The target is a HigB family toxin from a Chamaesiphon type II toxin-antitoxin system: MHIISRKRLLEFAKIHADSETPLDTWYRIAKAAEWQNLVELREAYPSADLVGIYTIFNIKGNHYRLIGEINYRSGTIFVRDILTHAEYDKDEWK

The starting binder is a nanobody (VHH): QVQLQESGGGLVQAGGSLRLSCTTSGRTSSITAMSWFRQAPGEEREFVGAIVWSVDFTDYADSVKGRFTISRDNAKNTFYLQMNSLKTEDTAVYYCAAQRDAGYFDEEYVDYWGQGTQVTVSS

In silico complex, binder last:
């Protein structure tokens, strides 16, 4: 998949240092992937959740949530936000 | 449940090679990724490398990159670690590991462990 953007992952990791390796792992797997739909995506990330137009990934177990908007036709993932578990639970990101 | 059985450990001279095997059995369809970890005496268990089943993705610790290669044989339900150019620092118990989610290769997120196999590299 084409990921837009890695810069957002790096900026979050500057604030949350323990997310650096987990986010890099997610990025490298997603970049190598050729997912055509949520079924294929869930073969690697079975806990990924679809909420409206967003696909929610668990990062470092349940510590962080990566909010992605995926265009399967173009093979692109837009990183809309990265949240702590607490921030995600407030539902303000929708 | 998933069972993991390592084999192929032993004594080898520095500069030598070994191939470790991990045979998987049970409910293996729930596994998304496989990895190798190792633990030297008095040290914490450390990540060696991983493979994700559904994606063309492998990863390695910097200390083994270029020397170790992970592969699989789906026909035999077998996962391999080829270890080349072995160093005395590679002496450890090596563990096969499996996880249900590919997100992070840390022992905290491993769902199933093998029993371990000893690798000893002599100078």
């Amino acid at each position: 998949m084409h990921i837009i953007s890695r810069k957002r992952l790096l900026e979050f990791a500057k604030i949350h240092a323990d997310s650096e390796t987990p986010l890099d792992t997610w990025y490298r797997i997603a970049k190598a992937a050729e997912w055509q739909n949520l079924v294929e995506l869930r073969e690697a990330y079975p806990s990924a959740d679809l909420v409206g137009i967003y696909t929610i990934f668990n990062i470092k177990g349940n510590h962080y949530r990566l909010i992605g908007e995926i265009n399967y036709r173009s093979g692109t993932i837009f990183v809309r936000d990265i949240l702590t578990h607490a921030e995600y639970d407030k539902d303000e990101w929708k | 449940q998933v069972q993991l059985q390592e084999s192929g450990g032993g004594l080898v001279q520095a500069g030598g090679s070994l191939r470790l095997s991990c045979t998987t059995s049970g409910r293996t369809s729930s596994i998304t990724a496989m990895s190798w970890f190792r633990q030297a005496p008095g040290e914490e268990r450390e990540f060696v490398g991983a493979i994700v089943w559904s994606v063309d993705f492998t990863d390695y610790a910097d200390s083994v990159k270029g020397r170790f290669t992970i592969s699989r044989d789906n026909a035999k339900n077998t996962f391999y670690l080829q270890m080349n150019s072995l160093k005395t620092e590679d002496t450890a118990v090596y563990y096969c590991a499996a996880q249900r989610d590919a997100g992070y290769f840390d022992e905290e997120y491993v769902d199933y462990w093998g029993q371990g196999t000893q690798v000893t590299v002599s100078s």

The site on the target includes a helical face (Thr21, Pro22, Thr25, Arg28, Ile29, Ala32), neighbouring Ala33 and Trp35, the stretch from Glu43 to Ser47, and a strand and loop running from Asn58 to His63. Residues are numbered sequentially along each chain, not by an antibody scheme. All structures and outcomes here are computed rather than measured, so real binding may differ.

## Variant 1: D59W and Y104F

What do tryptophan in CDR2 and phenylalanine in CDR3 do together?

Result: Predicted affinity falls, and the starting design remains the parent sequence. Binder Asp59 forms a salt bridge with target Arg28, which Trp59 trades for packing against target Thr25 and Ile29. Phe104 keeps the tyrosine's contacts with target Thr21, Pro22 and Lys60, so the lost charge pair is the likelier cause.

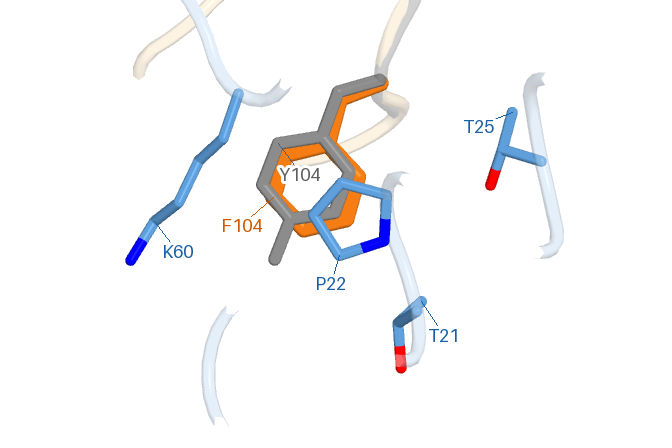
Y104F, with the old side chain in gray, the new one in orange, and target Thr21, Pro22, Thr25 and Lys60 in blue. These views use one predicted model apiece and draw its polar contacts as dashes; some don't hold up in repeat predictions, and the text doesn't count them.

## Variant 2: S54R and G103L

What happens when two small residues, in CDR2 and CDR3, grow larger?

Result: The variant ranks far lower and is dropped. In the parent sequence, Ser54 rests against target Glu43, and Gly103 grazes target Pro22, Thr25 and Tyr45. The larger side chains may crowd the interface, but the variant cannot be placed reliably on the target.

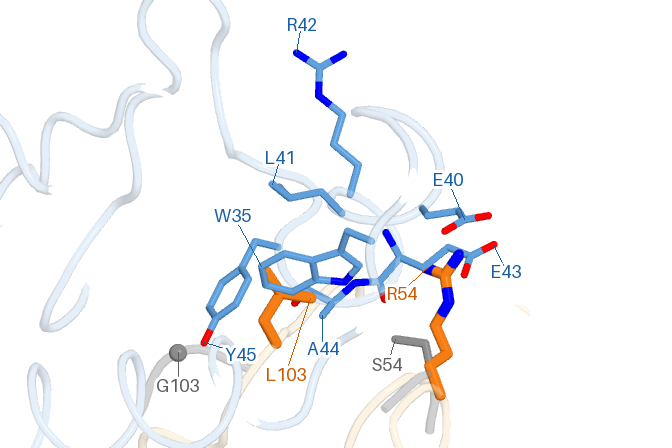
G103L and S54R laid onto the parent's pose, with target Trp35 and Glu40 through Tyr45.

## Variant 3: T32Y and Y104Q

How does the binder fare when CDR1 gains a tyrosine and CDR3 gives one up?

Result: Computed binding goes down sharply, so neither replacement is kept. Binder Thr32 normally lies against target Ala44 and Pro46, while the Tyr104 ring covers target Thr21, Pro22 and Lys60. No dependable arrangement emerges, leaving both added bulk and lost aromatic packing as possible causes.

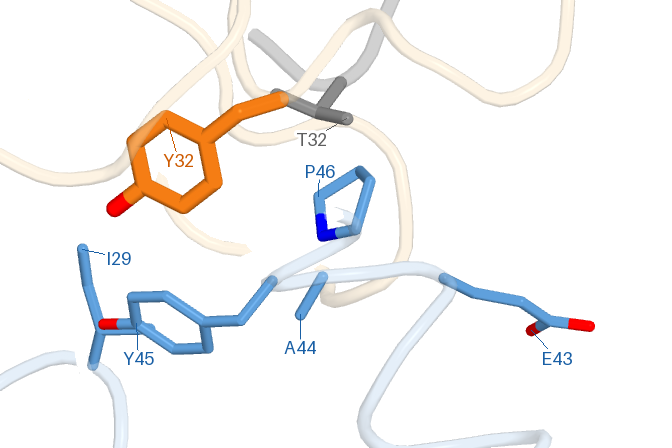
T32Y beside target Ile29 and Glu43 through Pro46.

## Variant 4: T32V and G103D

What follows from valine in CDR1 and aspartate in CDR3?

Result: Predicted affinity rises, and this variant becomes the parent sequence. Val32, similar to threonine in shape but nonpolar, keeps target Ala44 and Pro46 and adds Glu43. Where glycine offered little contact, Asp103 packs against target Ile59 and Lys60 and hydrogen-bonds to the backbone of Lys60 and Gly61. Binder Ala102 also reaches target Tyr45, and binder Phe105 reaches target Ile29. A carboxylate suits a loop's exposed backbone amides, which plausibly helps, although the two replacements are not tested separately.

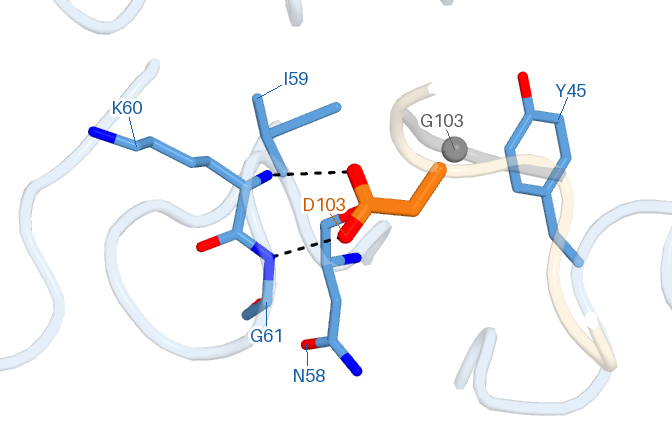
G103D with target Tyr45 and Asn58 through Gly61.

## Variant 5: Y109I and V110A

What is the effect of two smaller side chains late in CDR3?

Result: This is a better predicted binder, and both replacements pass into the parent sequence. Tyr109 packs against target Lys60 and Gly61 and hydrogen-bonds to the Lys60 backbone, whereas Ile109 only brushes them. Binder position 110 has no lasting contact either way. Elsewhere, binder Asp101 gains a hydrogen bond to target Ser47, and binder Tyr104 shifts from target Thr21 to Thr25, while some packing against target Pro46 and Ile59 disappears. The benefit may therefore be indirect, through a resettling of CDR3.

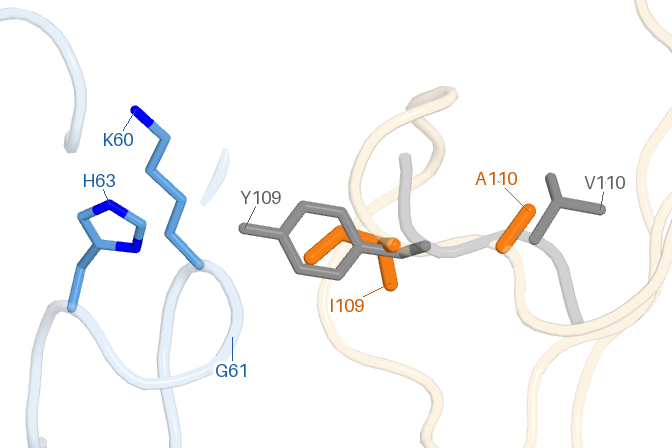
Y109I and V110A with target Lys60, Gly61 and His63.

## Variant 6: D59Y and Y104I

How do tyrosine in CDR2 and isoleucine in CDR3 compare with the parent sequence?

Result: The pair ranks far lower and is set aside. Tyr59 cannot form the salt bridge and only skims target Thr21 and Arg28. Ile104 retains target Thr25 but loses Pro22 and Lys60, suggesting that a branched side chain cannot span the surface that a ring covers.

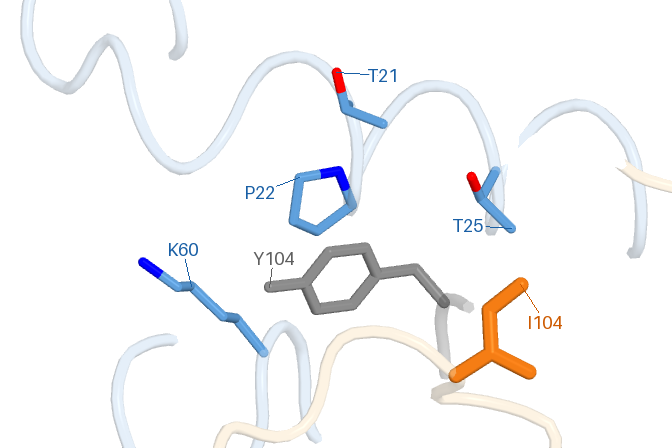
Y104I facing target Thr21, Pro22, Thr25 and Lys60.

## Variant 7: F57L

Does it matter whether this CDR2 residue is aromatic or aliphatic?

Result: Predicted affinity falls steeply, so Phe57 stays. Leucine still touches target Arg28 and Ile29, although nearby binder Val55 loses target Ala32. This lone replacement suggests that hydrophobicity is not enough: a broad, flat ring probably fits the helix more closely and supports the neighbouring CDR2 packing.

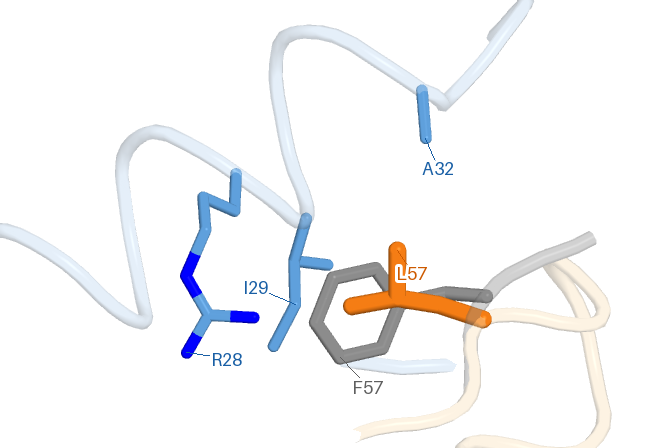
F57L against target Arg28, Ile29 and Ala32.

## Variant 8: R100G and D101E

What comes of placing glycine and a longer acid side by side in CDR3?

Result: This is a much poorer predicted binder, and the parent sequence stands. Binder position 100 remains marginal to target Pro46, and Glu101 preserves the packing with target Tyr45 and hydrogen bonds with Ser47. Binder Asp103 loses its packing against target Lys60, but the contacts hardly explain so large a drop.

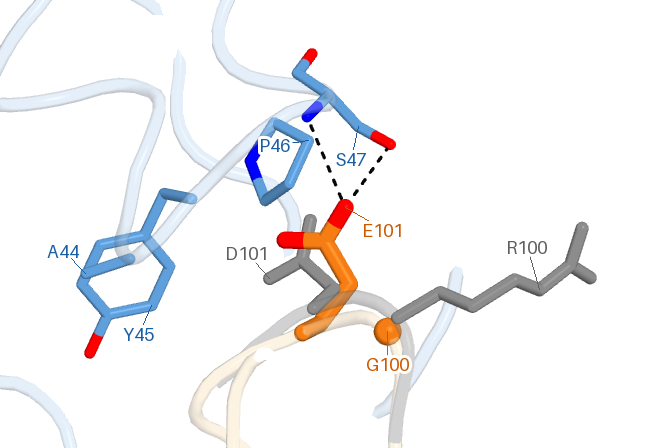
D101E and R100G alongside target Ala44 through Ser47.

## Variant 9: D101G and E108R

How does the design respond to a more positive CDR3?

Result: Computed binding goes down a long way, and the variant is discarded. Glycine removes the Asp101 side chain that engages target Tyr45 and Ser47, while binder Glu108 has no stable target contact to lose. With the variant's placement uncertain, the missing aspartate is only a plausible explanation.

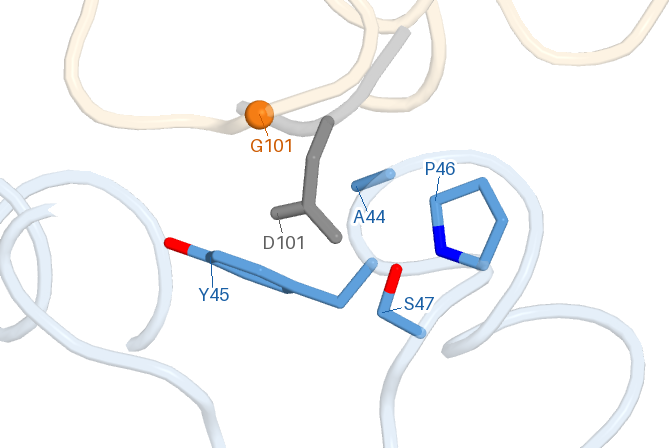
D101G superimposed on the parent's pose, near target Ala44 through Ser47.

## Variant 10: R100K and F105Y

What do two conservative CDR3 replacements change?

Result: The design ranks far lower, and neither is retained. Lys100, like arginine, scarcely reaches target Pro46. Tyr105 extends from target Thr25 to Thr21 and Pro22, but binder Asp101 loses a hydrogen bond to target Ser47, and packing against target Glu43 and Lys60 thins. New contact in one place may come at a cost elsewhere.

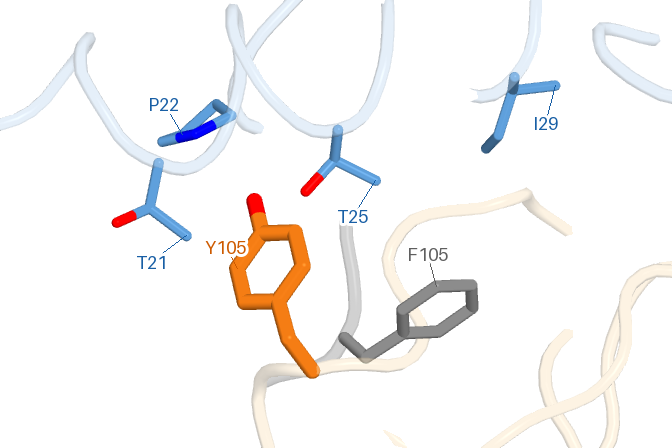
F105Y with target Thr21, Pro22, Thr25 and Ile29.

## Variant 11: S54Y

What if a CDR2 serine becomes tyrosine?

Result: Predicted affinity falls, and Ser54 is retained. Either side chain lies against target Glu43, but with tyrosine present, binder Val32 loses that contact. Gains at target Ile29 and Tyr45 apparently do not compensate, perhaps because the ring displaces its neighbours.

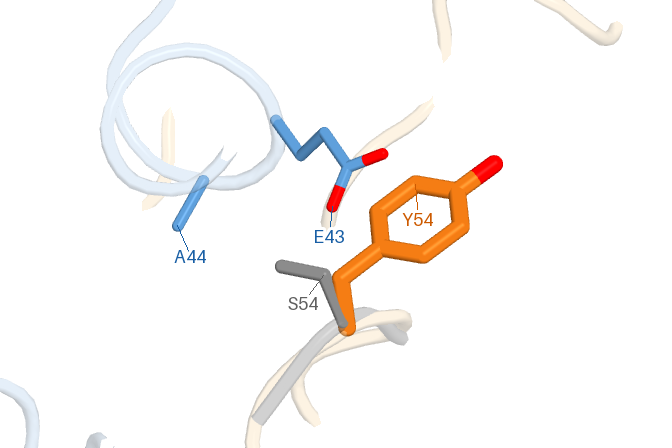
S54Y next to target Glu43 and Ala44.

## Variant 12: R100I and Y104A

How does CDR3 fare with two aliphatic replacements?

Result: A much poorer predicted binder emerges, leaving the parent sequence unchanged. Binder Arg100 makes little direct contact, but Ala104 lacks the ring that meets target Pro22, Thr25 and Lys60. That loss may matter, although the modelled complex is too uncertain to show new contacts.

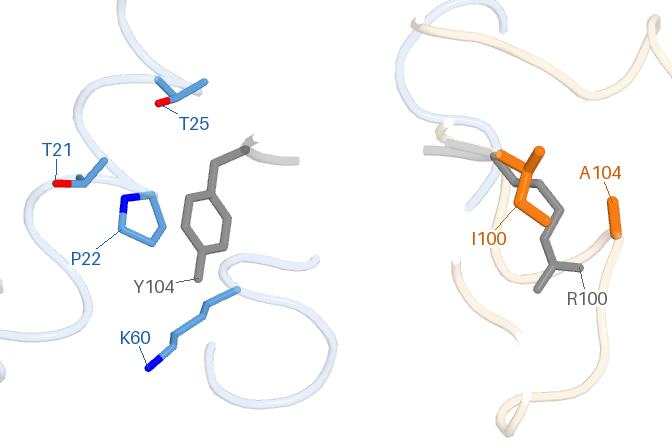
Y104A and R100I laid onto the parent's pose, with target Thr21, Pro22, Thr25 and Lys60.

## Variant 13: V32H and D103F

What do rings at these CDR1 and CDR3 positions do?

Result: Computed binding goes down markedly, and both are rejected. His32 hydrogen-bonds to the backbone of target Glu43 but gives up valine's packing against Ala44 and Pro46. Phe103 touches target Asn58 and Gly61, yet cannot reproduce aspartate's hydrogen bonds to that loop. Either loss could contribute.

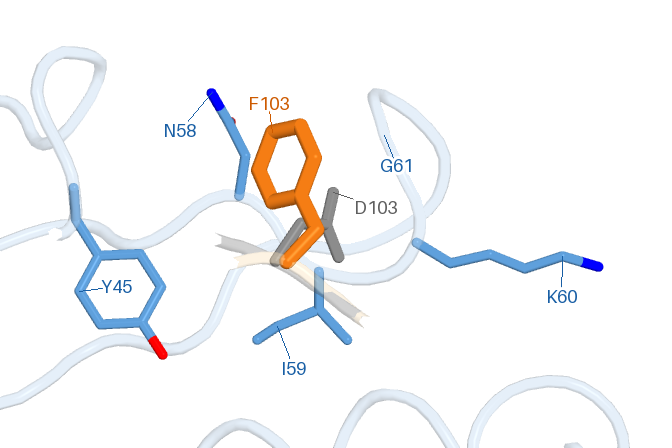
D103F with target Tyr45 and Asn58 through Gly61.

## Variant 14: M34I

What happens when a CDR1 methionine becomes isoleucine?

Result: The variant ranks higher and becomes the parent sequence. Neither side chain makes steady contact with the target, and binder Val52 even loses its packing against target Ile29, so the contacts do not explain the gain. The stiffer, branched isoleucine may help support the binding loops from within.

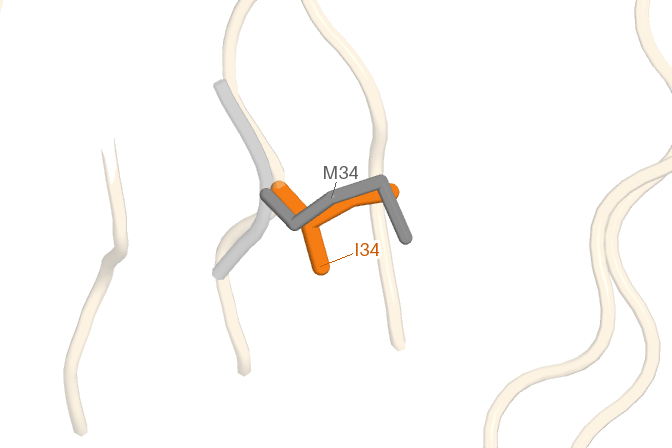
M34I, with no target residue close enough to be drawn.

## Variant 15: W53P and D101E

How does proline in CDR2 combine with glutamate in CDR3?

Result: Predicted affinity falls sharply, and the pair is dropped. Binder position 53 has no consistent target contact, though proline could reshape CDR2. Glu101 keeps its hydrogen bonds with target Ser47 but leaves Tyr45, and binder Asp103 loses its hold on target Lys60 and Gly61. Both variants containing Glu101 disturb Asp103, hinting that the acid's length matters.

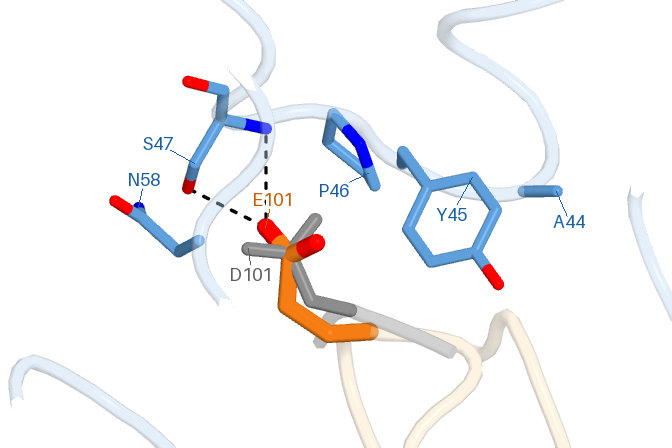
D101E near target Ala44 through Ser47 and Asn58.

## Variant 16: F105S

What does a small polar residue do in place of this CDR3 ring?

Result: Computed binding goes down, so Phe105 remains. Ser105 exchanges packing against target Thr25 for a hydrogen bond, and binder Asp106 gains a salt bridge with target Lys60. However, binder Asp101 loses its bond to the target Ser47 backbone, and packing against target Trp35 and Lys60 is reduced. The new polar contacts seem insufficient to compensate.

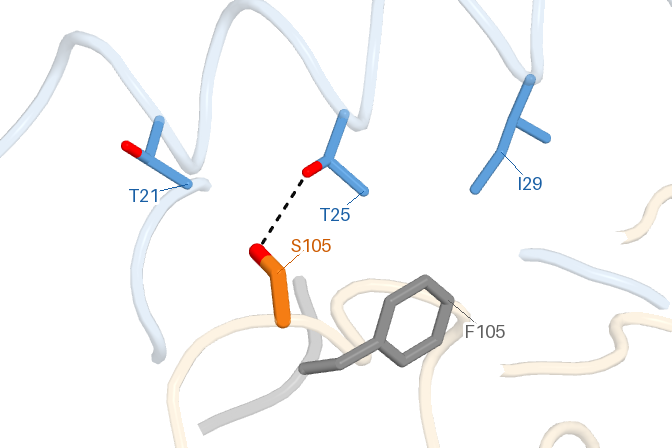
F105S beside target Thr21, Thr25 and Ile29.

## Variant 17: D101M

What if this CDR3 aspartate becomes methionine?

Result: The variant is a far poorer predicted binder and is not kept. Met101 only grazes target Ala44 and Ser47, losing the hydrogen bonds with Ser47 and the packing against Tyr45. This replacement isolates position 101 and supports the idea that aspartate anchors CDR3 through polar contacts.

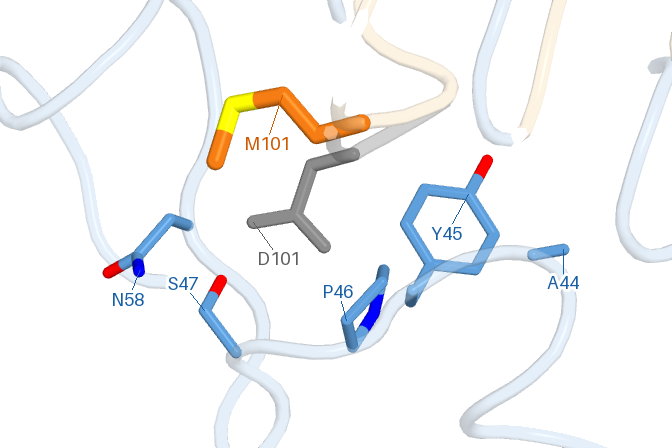
D101M with target Ala44 through Ser47 and Asn58.

## Variant 18: V55F and F57K

How does CDR2 fare with phenylalanine and lysine at these positions?

Result: It ranks far lower, and the parent sequence is retained. Val55 normally nestles against target Ala32, Ala33 and Trp35, and Phe57 against target Arg28 and Ile29. Phe55 may be too bulky, and Lys57 would bring a positive charge near that arginine, but there is no trustworthy pose to confirm either idea.

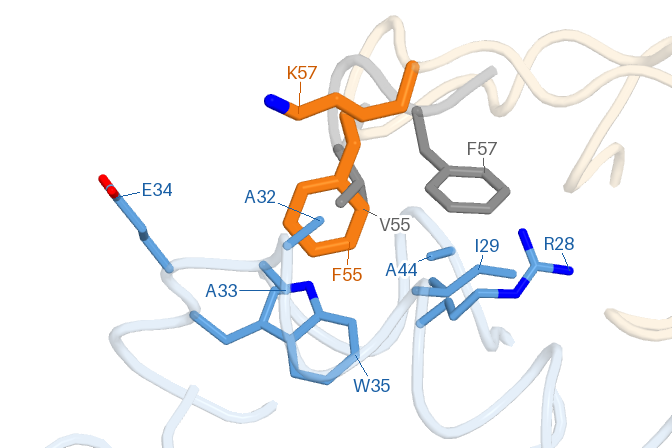
V55F and F57K overlaid on the parent's pose, with target Arg28, Ile29 and Ala32 through Trp35.

## The resulting design

The best design is variant 14, which carries T32V, M34I, G103D, Y109I and V110A and ranks far higher than the start: QVQLQESGGGLVQAGGSLRLSCTTSGRTSSIVAISWFRQAPGEEREFVGAIVWSVDFTDYADSVKGRFTISRDNAKNTFYLQMNSLKTEDTAVYYCAAQRDADYFDEEIADYWGQGTQVTVSS

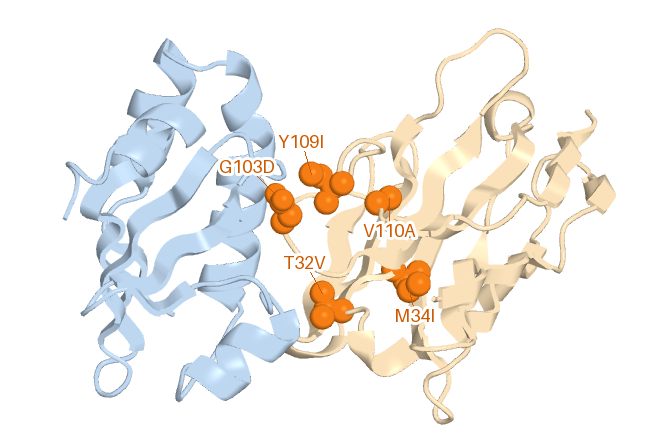
The whole final complex, with the target in pale blue, the binder in pale orange, and side chains that differ from the start as orange spheres.

## What this target wants

The predictions favor short acidic side chains in CDR3: binder Asp101 at target Ser47, and binder Asp103 at the backbone of target Lys60 and Gly61. Between them, binder Ala102 makes a backbone hydrogen bond with target Ala44. Along the target helix, they favor the binder's aromatic Phe57, Tyr104 and Phe105, with binder Asp59 pairing with target Arg28. Compact binder residues Val32, Ser54 and Val55 complete the packing, while Ile34 and the combination of Ile109 and Ala110 appear to help indirectly.

Single replacements argue against leucine at binder position 57, methionine at 101, serine at 105 and tyrosine at 54. Paired replacements, less conclusively, argue against bulk at 32, 55 and 103, and against losing Asp59, Arg100 or the ring at 104. Throughout, predicted affinity depends on the whole interface, so a new contact needs to be weighed against those it disturbs.